# A two-helix minibinder against a deazaflavin-dependent oxidoreductase

The surface covered by this binder spans a long helix, several neighboring loops and a shorter helix, mixing hydrophobic side chains with exposed backbone and scattered charges. It belongs to a nitroreductase family deazaflavin-dependent oxidoreductase from Streptomycetaceae.

Target sequence: MPKAPNPERKYRTVTAFQRRLNAVVRRLPGQTLLETTGRVSGLPRRTPVGGRREGDSFWLVSEFGERSQYIRNIRADPRVRVRIRGRWHPGTAHLLPDDDPLARLRRLPRLNSVAVRAMGVGTGLLTVRVELEGQSRRS

Starting binder, 63 residues: SNDEKILALMAAQLATLGKALKNIAKLKASSDEDEKDRAENARTAYAQMIRHMGDQIQELLNQ

Predicted complex (target, then binder):
Amino acid sequence: MPKAPNPERKYRTVTAFQRRLNAVVRRLPGQTLLETTGRVSGLPRRTPVGGRREGDSFWLVSEFGERSQYIRNIRADPRVRVRIRGRWHPGTAHLLPDDDPLARLRRLPRLNSVAVRAMGVGTGLLTVRVELEGQSRRS
Amino acid sequence: SNDEKILALMAAQLATLGKALKNIAKLKASSDEDEKDRAENARTAYAQMIRHMGDQIQELLNQ
Repeated sequence: MPKAPNPERKYRTVTAFQRRLNAVVRRLPGQTLLETTGRVSGLPRRTPVGGRREGDSFWLVSEFGERSQYIRNIRADPRVRVRIRGRWHPGTAHLLPDDDPLARLRRLPRLNSVAVRAMGVGTGLLTVRVELEGQSRRS
Repeated sequence: SNDEKILALMAAQLATLGKALKNIAKLKASSDEDEKDRAENARTAYAQMIRHMGDQIQELLNQ
């Protein structure tokens, strides 16, 4: 059976597959989401992020760092929300370029670390600490 | 070739989606809060992996 790939048809087919796959993945229940304000649109942008809540902080490592749209949004407006187990937690995102992102990844859930290492991302990583509000208690 | 890499990445995306769906099915029986946290993190990580592979596919398409 011949595949007669037209480069434009291949591009459209693969792109359509990606769009539909992303729609399915976005609907998977029980994902941790980071909501940032779109720096151009002003509208909320929600991105699944893998990380770990430690006290009043939610820690993550951005695998693409400065190339990530949500990092660029944070630079324009650091006020964010994180959805953890179905509840939205407002907070302030701090970009930590002086933190060692590989050491940070070892402290995150194992799948986050494995995924980053398997993809060969060793440069441009950026640690992000979200300082969560509304849940802190002075005891 | 780029075509071979794209096909491999698409296959890996589907395998990863399968893992996420199995994770969801397994969780419904749990009442353990730590298991729920780990399951949510796993699903989120699988979604991130699928997205990263999609970015790689897009990069290969642009070559």

All structures and binding effects described here come from computation, not experiment.

Binder helix 1 lies along the target from K10 to P29. Helix 2 crosses target G30 to T32, P48, R85 and L111. Each design is made from, and compared with, the best one so far, called the template. Mutations always refer to the binder.

## Helix 2 and the central loops

The first design combines E40->R and T44->S. Binder E40 packs against target G30, Q31 and R85, and hydrogen bonds to T32 and the R85 backbone. Binder T44 bonds to the target T32 backbone and rests on T32, P48 and V49. The pair is predicted to impair binding. R40 gives up the glutamate's contacts and puts a positive charge beside target R85, which also loses its salt bridge to binder E33. S44 keeps the hydrogen bond but not the packing. Charge repulsion and the missing methyl group may both contribute.

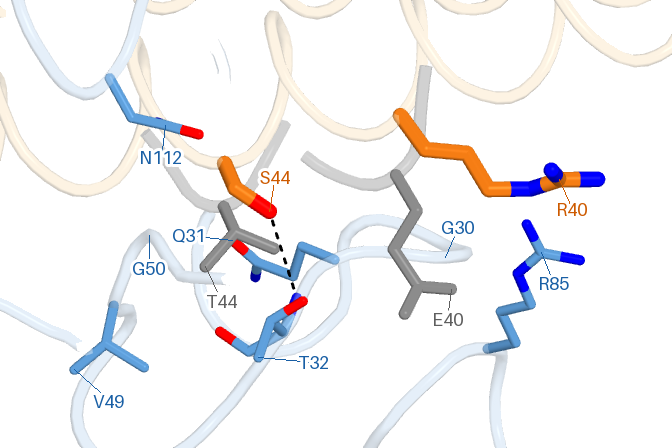
E40->R and T44->S near target G30, T32, V49 and R85, with old side chains in gray, new ones in orange and target residues in blue. Each close-up shows one of several predicted models, with close polar atoms joined by dashes; the description keeps to bonds found in a majority of the models.

R43->I replaces an arginine that packs on target P29 and G30 and bonds to their backbone, while M53->E changes a residue with no lasting target contact. The modelled interface improves, and this design becomes the template. I43 retains only the packing on G30, and E53 stays clear of the target, so the contacts do not explain the gain. A shorter, less flexible side chain at 43 or a more negative binder surface could be responsible.

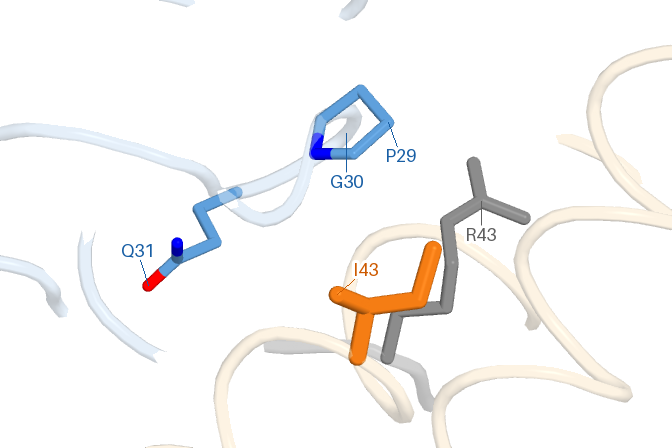
R43->I beside target P29, G30 and Q31.

Next come M10->V and N41->T. Binder M10 lies on target V14 and F17, and N41 on target P109. Predicted binding is essentially unchanged, so the template stays. T41 still meets P109, while V10 touches F17 but no longer V14, and binder L17 slips off target L28. These positions appear to tolerate small branched residues, unless opposing effects cancel.

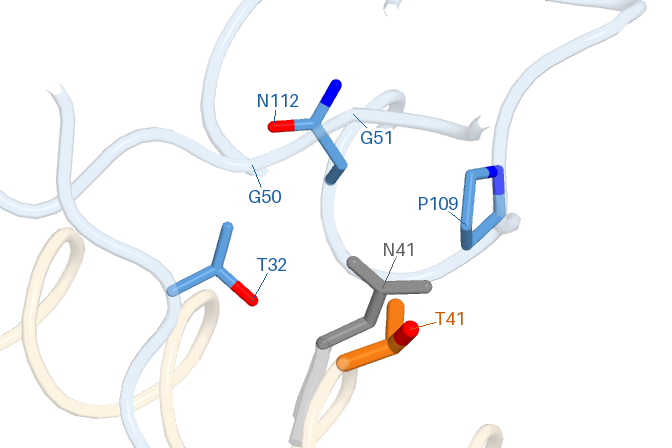
N41->T with target T32, P109 and N112.

N41->S revisits the contact with target P109, together with T44->Y, at the threonine that bonds to the target T32 backbone and packs on P48 and V49. The result is a predicted loss. S41 still touches P109. Y44 extends to target G50 and N112 and hydrogen bonds to E63, but forfeits the T32 bond, and binder I43 leaves target G30. Since serine also features in a predicted loss, threonine may suit this site by combining a short-reach hydroxyl with a methyl group for packing.

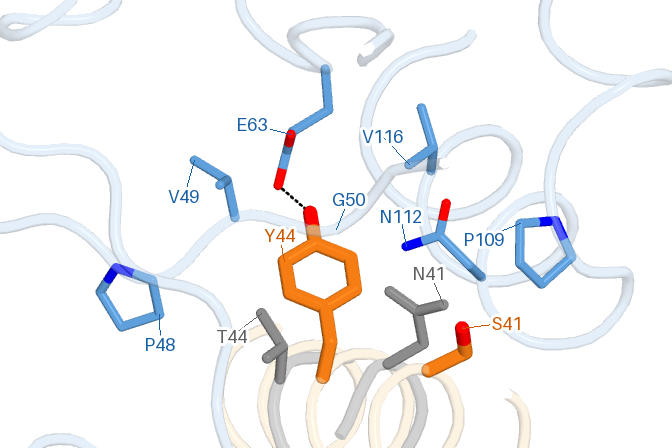
T44->Y and N41->S among target P48, V49, G50, E63, P109 and N112.

## The hydrophobic flanks

N2->D alters a residue that makes no regular contact, and A42->K an alanine that only grazes target L111. This design is more likely to bind, by the model, and both mutations are carried forward. K42 now packs on L111, while D2 remains out of contact. Lysine's hydrocarbon stem can cover an exposed leucine while its charged tip stays in water, which may account for the gain, though D2 could also contribute.

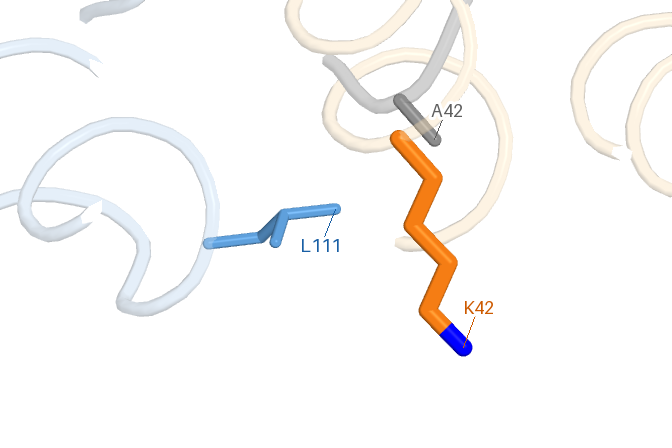
A42->K next to target L111.

On helix 1, I6->L changes the residue resting on target V14, and I24->A the one resting on target L28 and P29. The predicted loss is large. The model finds no reliable placement for this binder, so new contacts cannot be described. Alanine removes much more hydrophobic surface than the leucine swap does, making position 24 the likelier cause, but the two are not separated.

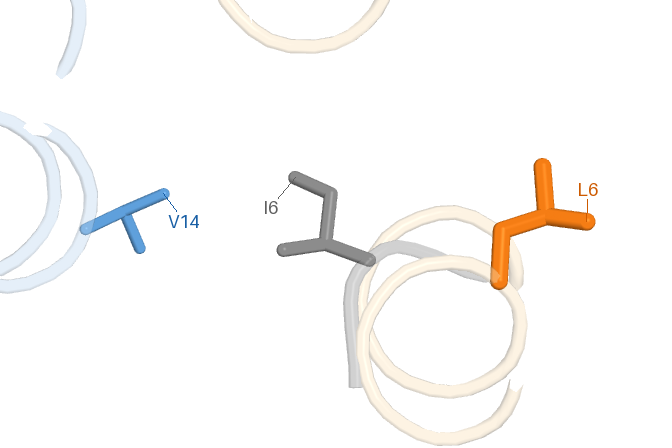
I6->L beside target V14, with the variant superimposed on the template's pose.

A20->L and A47->L enlarge two alanines, the first just brushing target L28 and the second packing on target P48. The combination is computed to be unfavorable. L20 packs on L28, and L47 reaches target V25 and Q31 but leaves P48. Meanwhile binder L17 loses target L28, and binder I50 loses V25. The leucines seem to displace their neighbors rather than simply fill empty space.

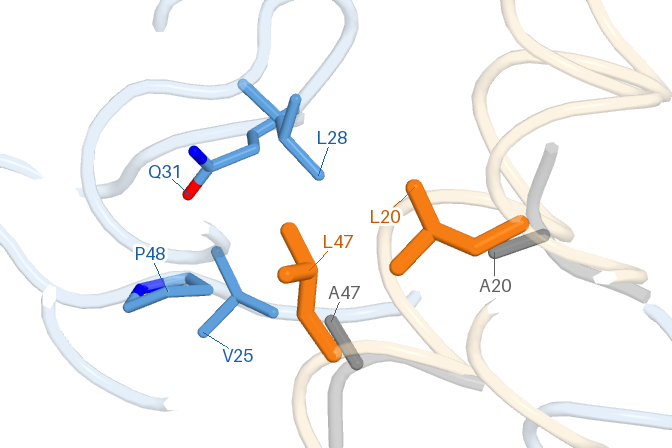
A20->L and A47->L around target V25, L28, Q31 and P48.

## Around target R85

E40->L is paired with M49->Q. In this template, E40 adds a salt bridge with target R85 to its hydrogen bonds and loop packing, and M49 lies on target L111 and A115. The modelled interface deteriorates sharply. L40 packs on G30 and R85 but has no polar group to bond with them. Q49 makes no persistent contact, and binder K42 and I43 lose their packing too. Each mutation plausibly mismatches its site, one putting hydrocarbon in a polar spot and the other an amide on a hydrophobic patch.

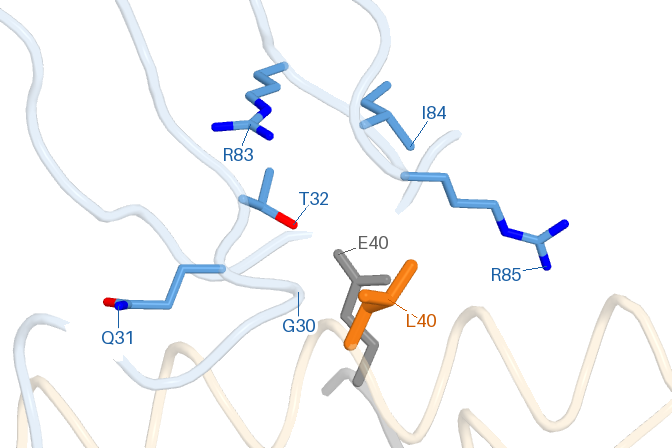
E40->L facing target G30, Q31, T32 and R85.

I24->K and E40->K put lysines in place of the isoleucine on target L28 and P29 and the glutamate bonded to target T32 and R85. They are predicted to impair binding. K24 keeps only P29, K40 keeps only G30, and the salt bridge from binder E33 to R85 disappears. Binder L27 and I43 pick up packing on target P29 and L28 respectively, apparently too little to offset the lost bonds at 40 and reduced hydrophobic cover at 24.

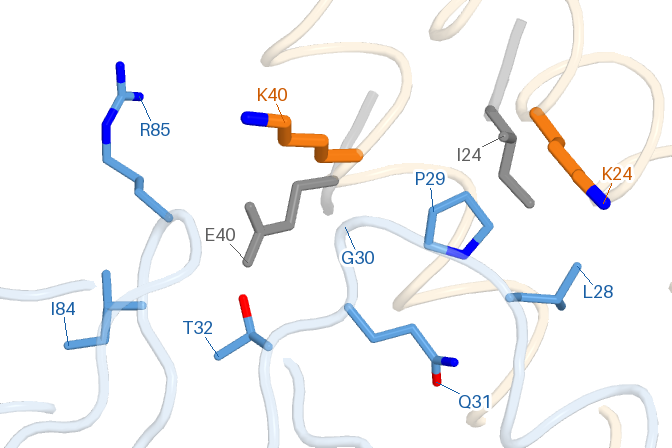
I24->K and E40->K with target L28, P29, G30, T32 and R85.

Binder E33 forms a salt bridge with target R85, and I43 sits on target G30. With E33->M and I43->W, the design is far less likely to bind, by the model. M33 scarcely reaches R85, and binder K36 loses its packing there. W43 covers both P29 and G30, so it does not lack contact. The missing salt bridge is a plausible cause, although the bulky tryptophan may carry a cost of its own.

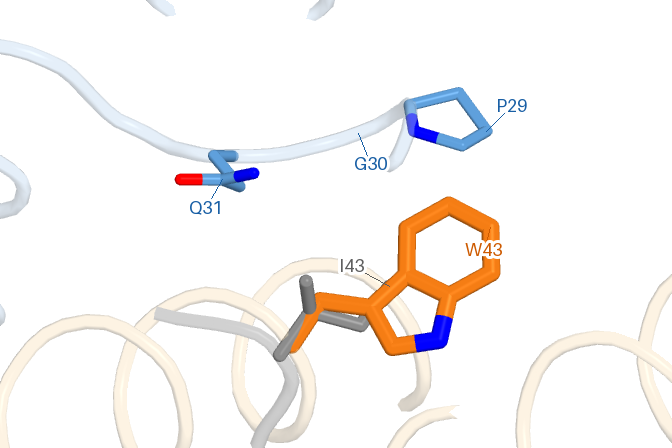
I43->W over target P29, G30 and Q31.

D37->E lengthens an acid that pairs with target R85, and E40->Q neutralizes the glutamate bonded to target T32 and R85. These conservative mutations give a predicted loss. E37 keeps its charge yet hardly touches R85, while Q40 packs on G30 and R85 without the former polar bonds. Binder K36 and I43 also lose contact. The arginine seems to need carboxylates at the proper distance, so similar chemistry alone may not suffice.

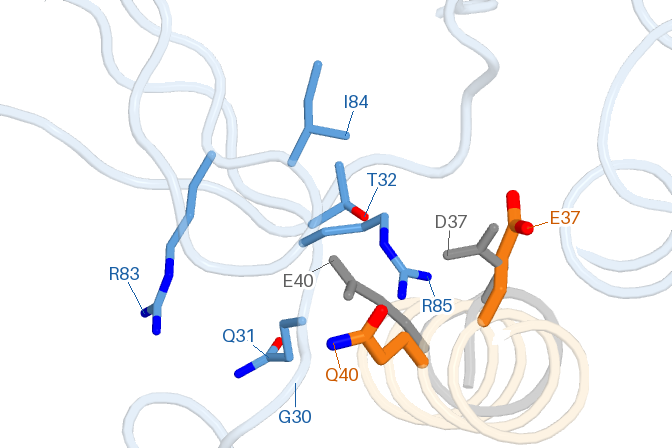
D37->E and E40->Q near target G30, T32 and R85.

## The target's K10 and L111 patches

D3->F replaces the salt-bridge partner of target K10, and A45->G trims an alanine packed on target L111 and N112. The modelled interface deteriorates. F3 moves onto target Y11, and G45 makes a backbone hydrogen bond to N112 but loses its packing. Binder M49 and L61 also leave target A115 and V14 respectively. The broken charge pair, the missing methyl group and glycine's tendency to destabilize helices are all possible reasons.

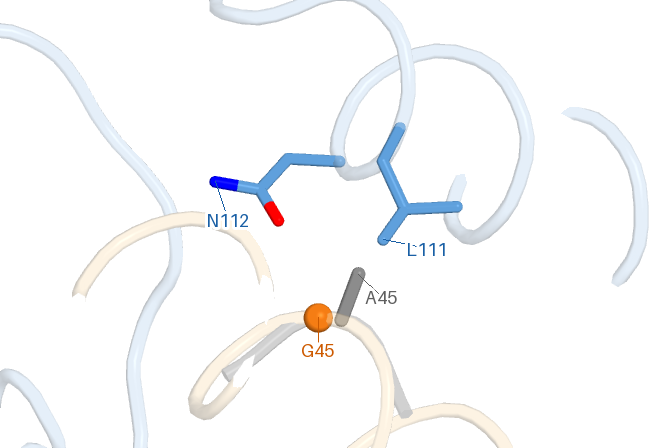
A45->G beside target L111 and N112.

K42->A restores the original alanine in place of the lysine on target L111, alongside N62->D at a position with no consistent contact. This is computed to be unfavorable. A42 only skims L111, D62 finds no partner, and binder E40 loses its hold on target Q31 and T32. Position 42 has now changed in both directions with opposite outcomes, which supports a role for the lysine's packing, though each comparison includes another mutation.

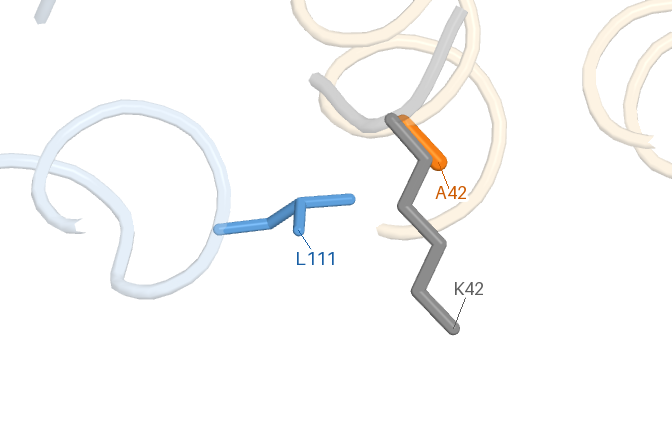
K42->A next to target L111.

## From target V25 across to R85

A47->V changes the alanine on target P48, and R51->Y an arginine that makes only glancing contact with target T47 and P48. The pair is predicted to improve binding and enters the template. V47 keeps P48 while adding target V25 and Q31, and Y51 packs on target N22, V25 and P48. Binder L17 loses target L28. The new side chains probably fill the space between the target's helix and P48, which L47 did not bridge, but their separate shares are unknown.

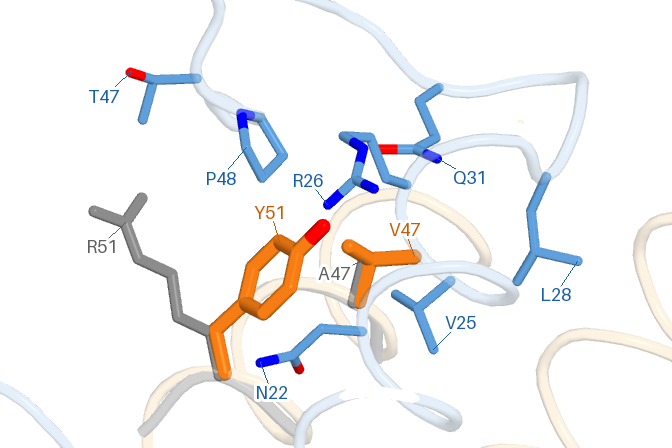
A47->V and R51->Y among target N22, V25, Q31, T47 and P48.

E33->Y takes the place of an acid paired with target R85, and V47->T modifies the valine on target V25, Q31 and P48. By the model, this design is less likely to bind. Y33 has little contact with R85, and binder K36 loses its packing there, although E40 gains a salt bridge to the arginine. T47 keeps all of valine's partners. The loss may stem from removing the acid at 33 or from placing a hydroxyl in a largely nonpolar space.

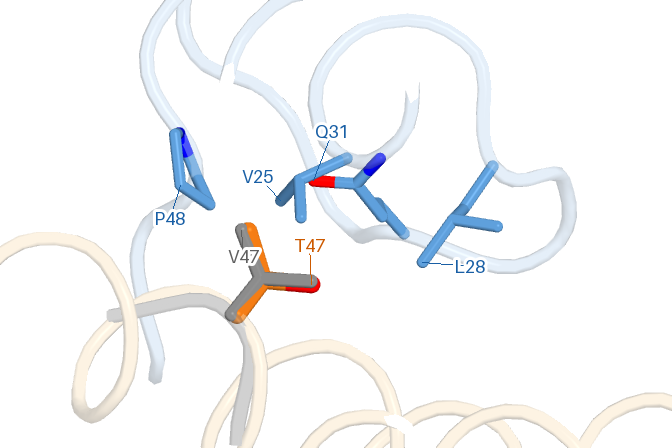
V47->T with target V25, L28, Q31 and P48.

E33->K reverses the charge of that same partner of target R85, while E40->D shortens the glutamate that packs on target G30, Q31 and R85 and bonds to T32 and the R85 backbone. A large predicted loss follows. K33 lies against R85, positive charge beside positive charge. D40 preserves the hydrogen bonds but packs only on G30. Repulsion at 33 is a likely factor, in keeping with the other replacements there, and the shorter reach at 40 may add to it.

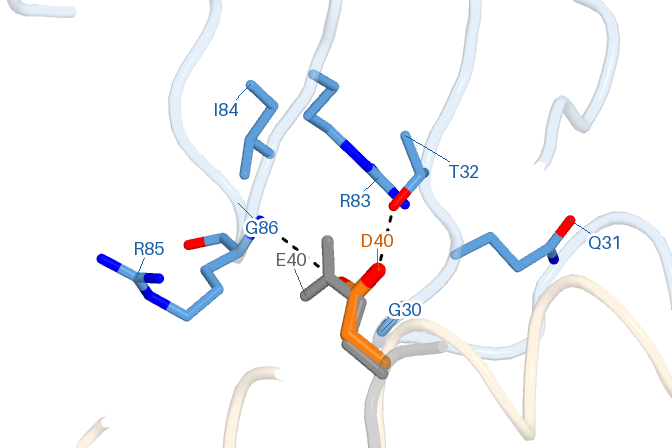
E40->D near target G30, Q31, T32 and R85.

Q13->N shortens a glutamine that bonds to target Q18 and packs on target L21, and V47->M lengthens the valine on target V25, Q31 and P48. Together they are predicted to impair binding severely. N13 keeps the same partners, and M47 keeps its own while adding target L28. The contacts do not explain this result, though crowding at 47 would agree with the earlier leucine design.

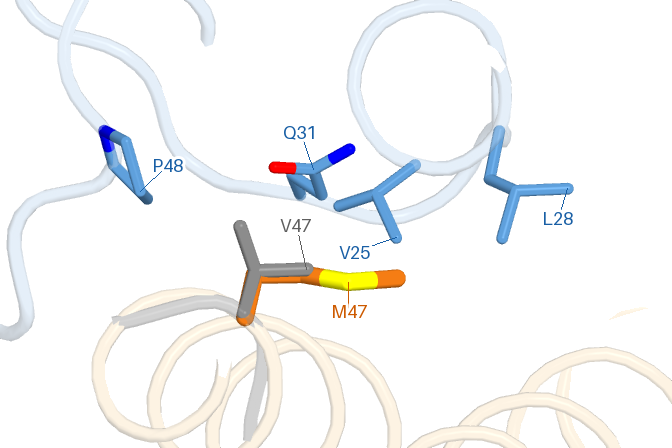
V47->M among target V25, L28, Q31 and P48.

## What the target wants

The best design overall is the template that received A47->V and R51->Y, which also carries N2->D, A42->K, R43->I and M53->E. Its interface is modelled with confidence, and it shows a large predicted gain over the starting binder.

Final binder: SDDEKILALMAAQLATLGKALKNIAKLKASSDEDEKDRAENKITAYVQMIYHEGDQIQELLNQ

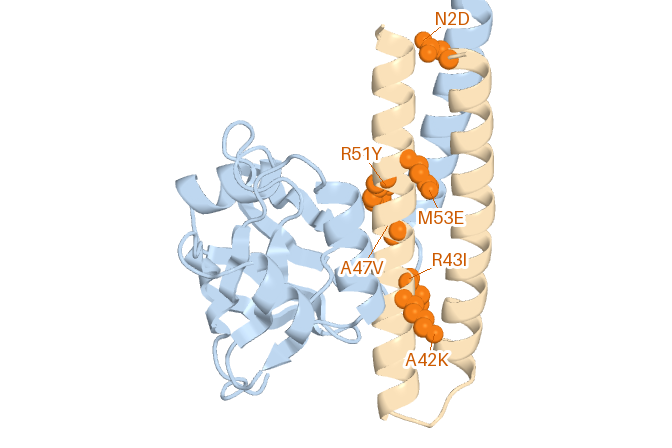
The final complex, with the target in pale blue, the binder in pale orange and side chains that differ from the start as orange spheres.

Because mutations come in pairs, preferences at single positions remain inferences. The predictions favor acids around target R85: E33 and D37 for salt bridges, and E40 for hydrogen bonds to target T32 and the R85 backbone. Every design replacing one of these shows a predicted loss. Next to them, T44 supplies both a hydroxyl for the T32 backbone and compact packing.

Elsewhere the predictions favor closely fitted hydrophobic surface. Binder V47, I50 and Y51 cover the patch around target V25 and P48, I24 covers L28 and P29, and I43 rests on G30. The stem of binder K42, with A45, Y46 and M49, covers target L111 and A115. At the far end, binder D3 pairs with target K10, and Q13 bonds to Q18.

The model argues against new positive charges near target R85, long or polar side chains at binder position 47, glycine at 45, and small or charged replacements for I24. Extra contacts alone are a poor guide, since several designs with bulkier residues touch more of the target yet are predicted to bind less well.